The target is a RES domain-containing protein from Pseudomonadota.

Target sequence: MTDDHDAQRAADILLCAQCFQDRGLRYMARWFETEERPCPNCGAVSKHCLTRHDLLWLSETFFKKGSTVVTDYGGAPTIVFNETQQGSLNPDPPLAADVDLLQSVLHIGFFHYGPRLWMIGNISPLEDLQDAARRPAVIERILEAYPTVSLTDAEFYRVRKAPKNPAEPSEYDAPPQQHWGKGRLDTSDLPVLYGSQDAEICVHECRFMAGDELYIATLRPTRPLTLIDLSAVLQEECTEFESLDLGVLMLFLAQSHAYPISREIARAVQARGFDGMIYPSYFSVLHSGGNPFDTVYGLSTRRFGQSPDLEKSKIIGNLAIFGRPVAEGSVAVVSVNRLIIDQVKYKMIFGPVTY

Starting minibinder sequence: MTIEEVKQKTAELRANAKSDKDFVIQLVILSYNFLFEANEEEKQQMVAYSRELLEIYKGDPALYRELDLALFSVNEKFGLRL

All structures and binding effects described here come from prediction, not measurement.

Step 1 makes E37D+R65Q+E66F+E76G, and this variant is predicted to bind less tightly than the starting design, which remains the baseline. On binder helix 4, Q65 gives up a salt bridge to target E83, F66 a hydrogen bond to target Y297, and G76 the packing against target W57. The binder shifts, and its K21 also loses a hydrogen bond to Y297.

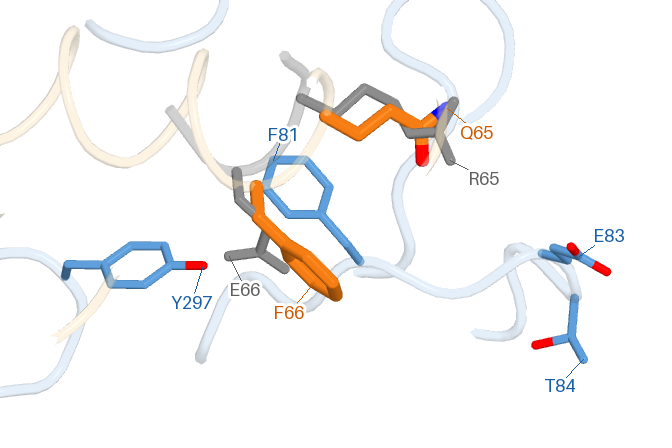
E66F and R65Q, with old side chains gray and new ones orange, beside target E83 and Y297 in blue. The close-ups each come from a single predicted structure, whose polar contacts are dashed; a bond that most other predictions lack is treated as absent in the text.

Step 2 makes F36Y+E55N+F72N, and recognition is expected to deteriorate. Binder F72 lies against H53, L56 and W57 on a target helix, whereas the small, polar N72 meets target N82 in a shifted pose. Binder D68 loses its bonds to target R52 and H53, and Y36 leaves target D309 and L310. The F72 ring plausibly holds helix 4 in place.

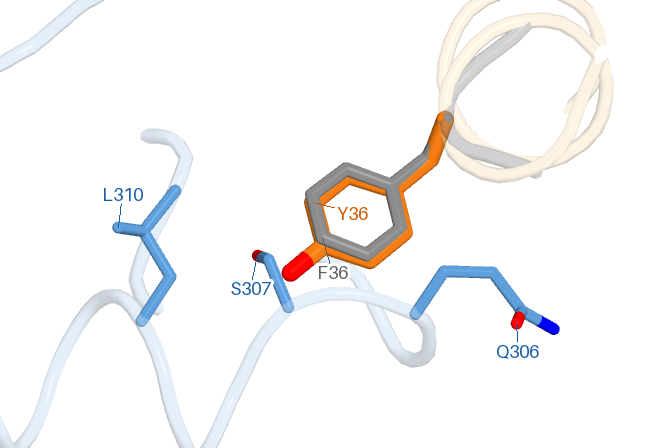
F36Y near target Q306, S307 and L310, with the old binder overlaid on the new pose.

Step 3, F36S+L54Q+E76M, is computed to be worse than the baseline. On binder helix 2, F36 spans target Q306, D309 and L310, but serine reaches only L310. M76 rests on target W57 and E60, and position 54 stays marginal, so the lost bulk at 36 is a likely cause.

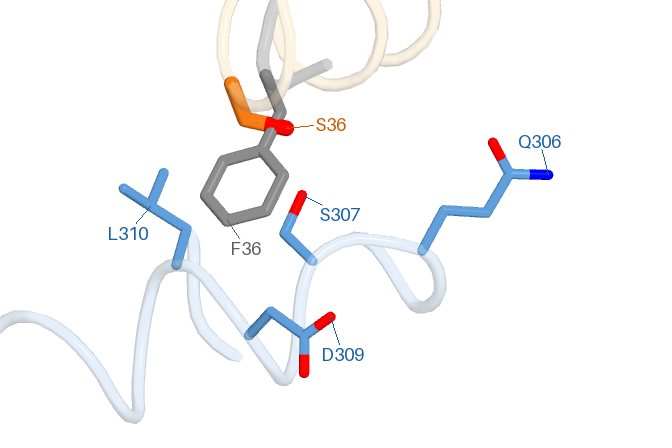
F36S beside target Q306, D309 and L310.

In step 4, the binder bearing E66Y+A70L+R81I is predicted to stick far worse than the baseline. It cannot be placed reliably, so its contacts are unknown. The edits alter two neighbours of target Y297, binder E66 and A70, and remove the tail arginine that pairs with target D54.

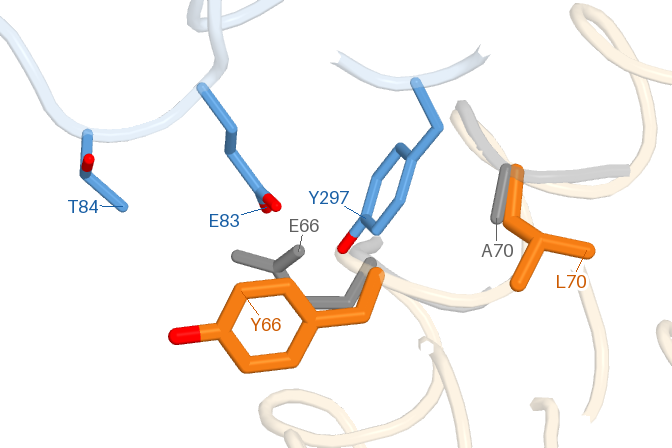
E66Y and A70L, overlaid on the baseline pose, near target E83 and Y297.

Step 5 makes V24D+V28I+L82Y, and the expectation is that binding weakens. Binder V24 sits against the ring of target Y297, which the charged D24 only grazes. I28 trades target L299 for F304, and Y82 lets go of target H53. Lost packing may explain the result.

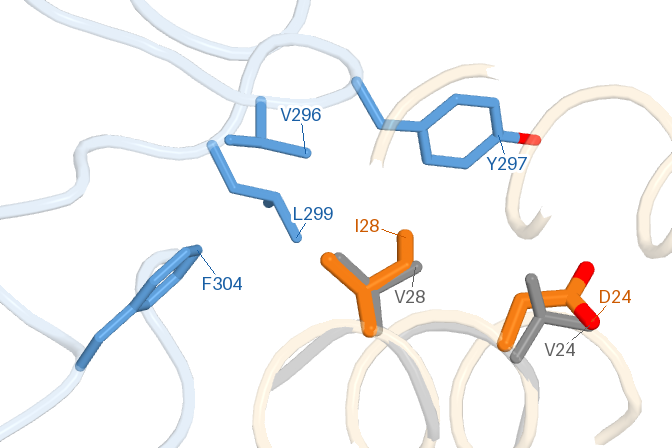
V28I and V24D near target V296, Y297, L299 and F304, with the old binder overlaid on the new pose.

With N33Y+E66M+F72P+K77Q in step 6, predicted binding goes down sharply, and no dependable pose emerges. Proline removes the ring at binder position 72 and probably distorts helix 4, while neutral Q77 cannot replace the salt bridge from K77 to target D294.

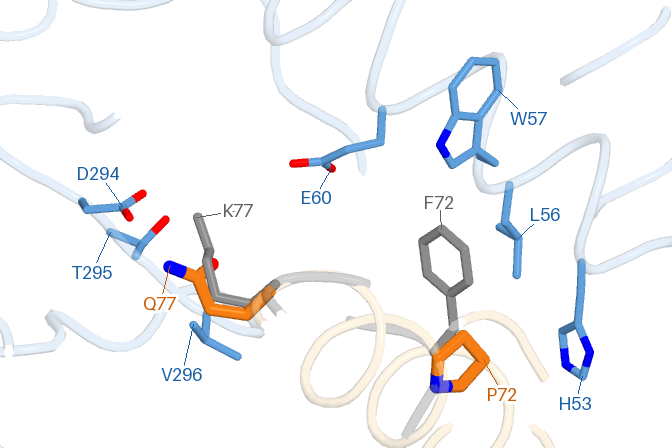
K77Q and F72P, overlaid on the baseline pose, near target H53, W57, D294 and V296.

The step 7 variant, Y32F+E66I+L82F, is predicted to bind more tightly and becomes the baseline. Binder F32 covers target V296, T301, F304 and L310 as tyrosine does, so this largely nonpolar patch seems not to need the hydroxyl. I66 packs against target E83, ending a close approach of two negative charges at the cost of the hydrogen bond to target Y297. F82 stays on target H53 and adds a backbone hydrogen bond to it. Binder L69 also reaches target L56, and binder E76 hydrogen-bonds to target W57. No single edit can be credited.

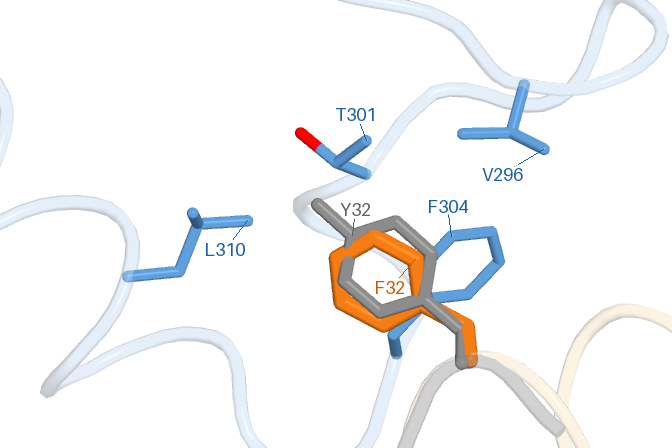
Y32F among target V296, T301, F304 and L310.

Step 8 makes R51I+E76R+K77S, and recognition is expected to deteriorate greatly. I51, on binder helix 3, loses the hydrogen bond to target H5, and S77 loses the salt bridge to target D294 and most of the contact with V296. R76 stays on target W57 and moves its hydrogen bond to T61, apparently too little compensation.

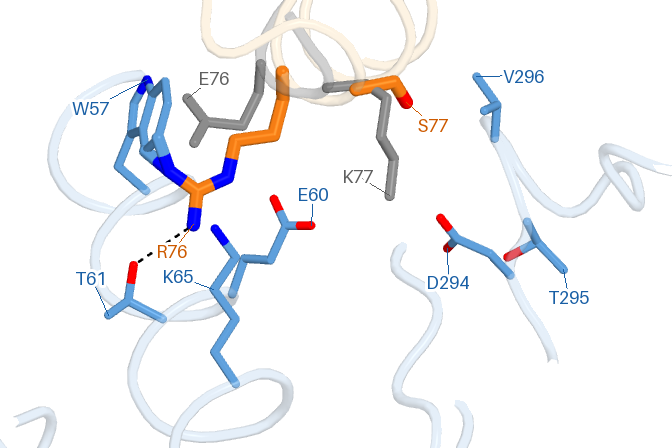
E76R and K77S beside target W57, T61, D294 and V296.

Step 9, N33S+L54V+A70Q+F72L, is computed to be far worse than the baseline. There is no trustworthy pose to explain why. Glutamine may be too large for the spot where binder A70 meets target Y297, and leucine may cover target H53, L56 and W57 less well than F72.

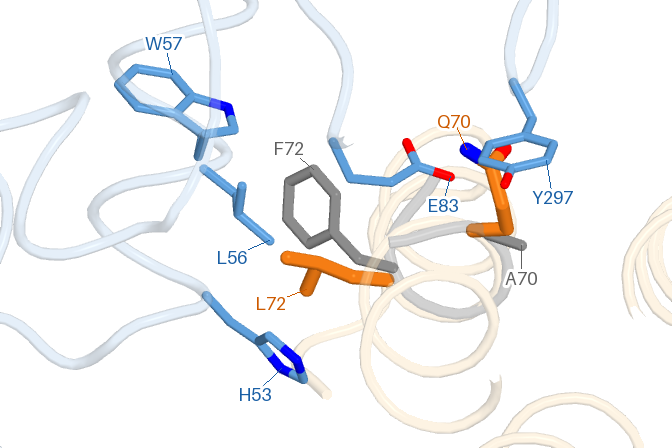
F72L and A70Q, overlaid on the baseline pose, near target H53, L56, W57 and Y297.

In step 10, the binder bearing V24L+N33K+F72V+F82Q sticks far worse in the prediction. Like N72 earlier, V72 leaves the target helix for N82 as the binder moves. Q82 comes off target H53, L24 only brushes target Y297, and K33 loses a hydrogen bond to the target G305 backbone. New polar bonds to target T84, Q85 and K64 do not appear to make up the loss.

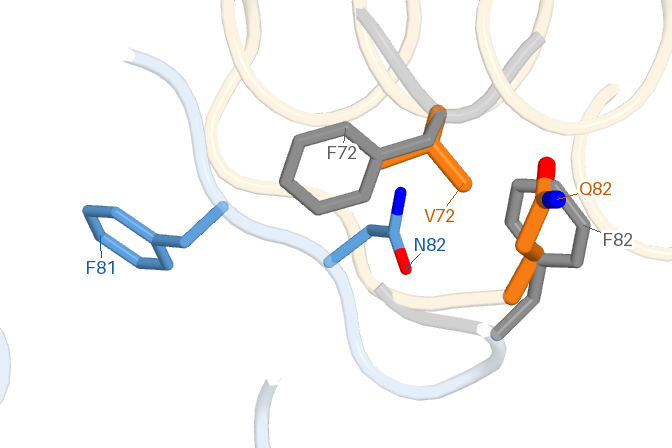
F72V and F82Q with target F81 and N82, the old binder overlaid on the new pose.

Step 11 makes R51K+L54F+D68L+F82T, and the expectation is that binding weakens substantially. The pose changes, and none of the new side chains holds a stable contact. Leucine cannot reproduce the bonds from binder D68 to target R52 and H53, T82 also releases H53, and K51 loses target H5.

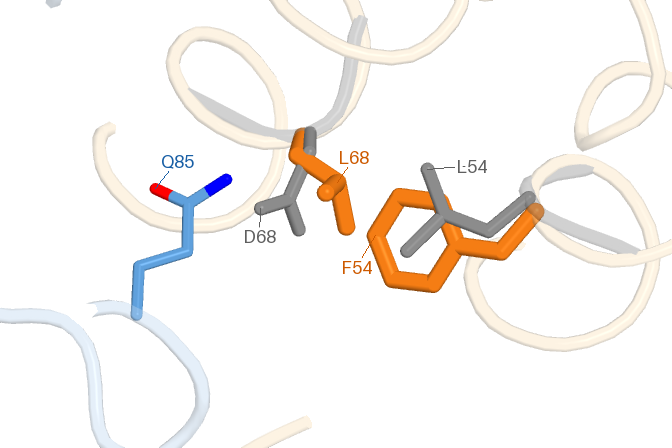
D68L and L54F with target Q85, the old binder overlaid on the new pose.

With I29E+F32Y+N33F+I66E in step 12, predicted binding goes down. Two edits restore starting residues: Y32 keeps its patch, while E66 regains its bond to target Y297 but again faces the like charge of target E83. E29 sets a charge against the nonpolar target F304, and F33 cannot hydrogen-bond to the target backbone through its side chain. Any of these could contribute.

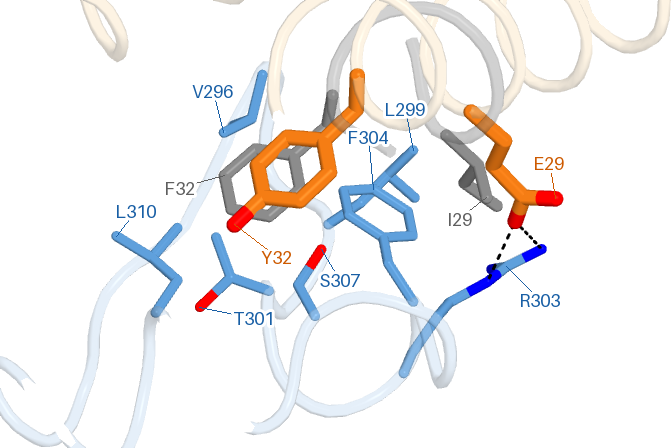
F32Y and I29E beside target V296, T301, F304 and L310.

The step 13 variant, E37L+K58E+A70W, is predicted to bind far less tightly than the baseline. Of the replaced binder residues, only A70 has a firm contact, with target Y297, and the much larger W70 hardly meets that ring. Together with the leucine and glutamine variants, this suggests little room at position 70, though no step isolates it.

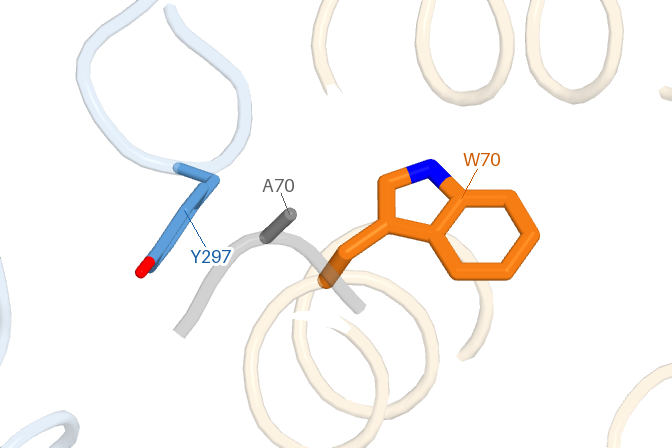
A70W beside target Y297.

Step 14 makes I25R+F36M+I66K+E76F, and recognition is expected to improve, so all four edits enter the baseline. Binder K66 forms a salt bridge with target E83, completing a progression from like charge through neutral to opposite charge. F76 lies on target W57 and E60, exchanging a hydrogen bond for aromatic packing and removing an acid from that neighbourhood. R25 keeps the contact with target L299, and M36 still spans target Q306, D309 and L310. The new contacts point to 66 and 76, but their shares cannot be separated.

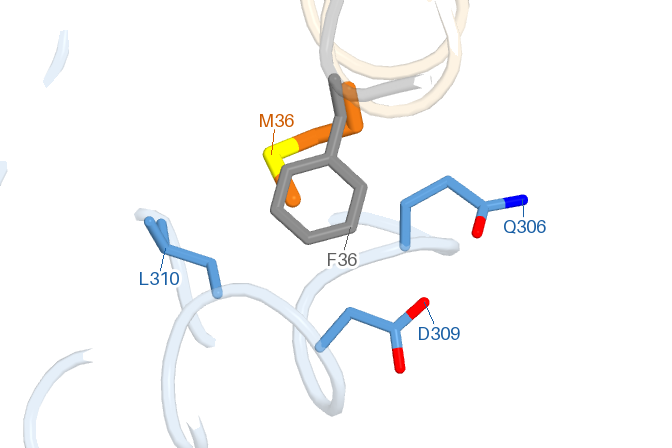
F36M beside target Q306, D309 and L310.

Step 15, R25K+F32M+R81E+F82S, is computed to be far worse than the new baseline. The binder's tail disengages: E81 reverses the charge that pairs with target D54 and leaves target F32, while S82 leaves target H53. On helix 2, M32 keeps only target V296 and F304, and K25 just skims target Y297 and L299.

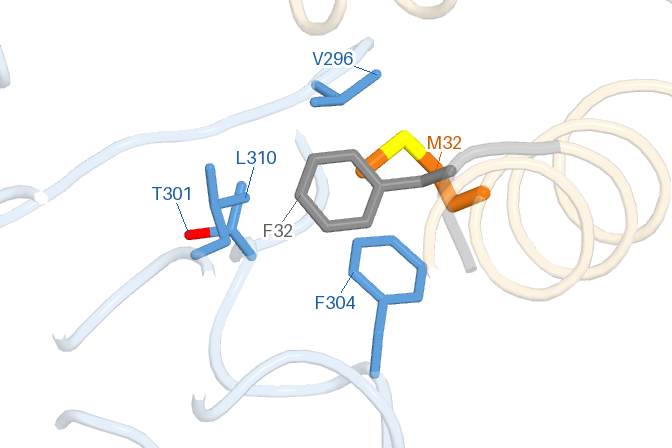
F32M among target V296, T301, F304 and L310.

In step 16, the binder bearing F32H+F76L+R81V is modelled as sticking far worse than the baseline. The more polar H32 loses target V296 and L310, L76 no longer reaches target W57, and V81 has no salt bridge to target D54. Both phenylalanines seem to provide reach that their replacements lack.

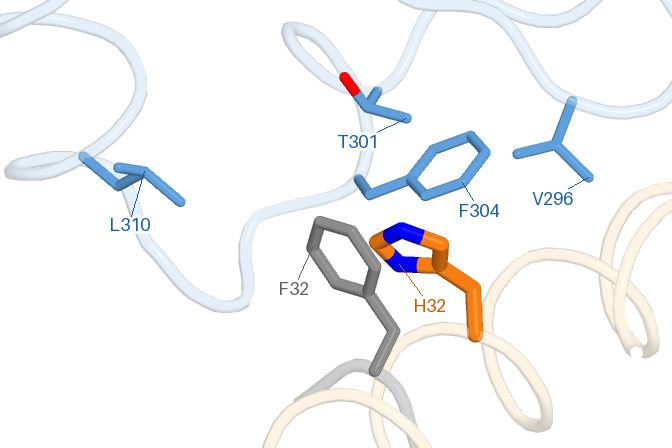
F32H among target V296, T301, F304 and L310.

Step 17 makes N33K+E37Q+R51K+D68E, and the expectation is that binding weakens greatly. K33 and Q37 lose the hydrogen bonds to the target loop at G305 and Q306, and K51 loses target H5. E68 keeps the salt bridge to target R52 but not the hydrogen bond to H53. Side-chain length and shape appear to matter here as well as charge.

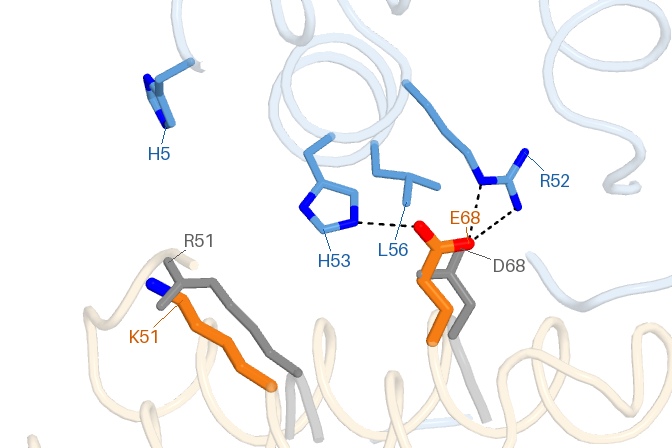
D68E and R51K near target H5, R52 and H53.

The best design is the one from step 14, predicted to bind far better than the start. It carries I25R+Y32F+F36M+E66K+E76F+L82F.

Final sequence: MTIEEVKQKTAELRANAKSDKDFVRQLVILSFNFLMEANEEEKQQMVAYSRELLEIYKGDPALYRKLDLALFSVNFKFGLRF

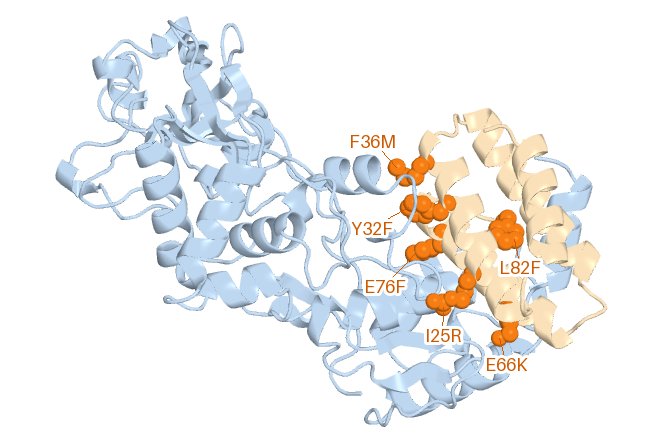
The whole final complex, with the target pale blue, the binder pale orange and side chains that differ from the start as orange spheres.

On binder helix 2, the predictions favor a nonpolar face against target V296, Y297, L299, F304 and L310: valines at 24 and 28, isoleucine at 29, phenylalanine at 32 and a sizeable hydrophobic residue at 36. Position 25 accepts arginine, and N33 and E37 supply hydrogen bonds around target Q306.

On helix 4, they favor lysine at 66 opposite target E83, aspartate at 68 for target R52 and H53, and lysine at 77 for target D294. L69, a small A70 and S73 surround target Y297, and phenylalanines at 72 and 76 cover target W57. Elsewhere, binder R51, R81 and F82 engage target H5, D54 and H53 respectively.

The predictions disfavor bulk at 70, loss of the ring at 32 or 72, acids at 24, 29, 66 or 81, and replacement of the polar partners at 33, 51, 68 and 77, even by similar residues. Every step combines several edits, so each of these preferences is an inference.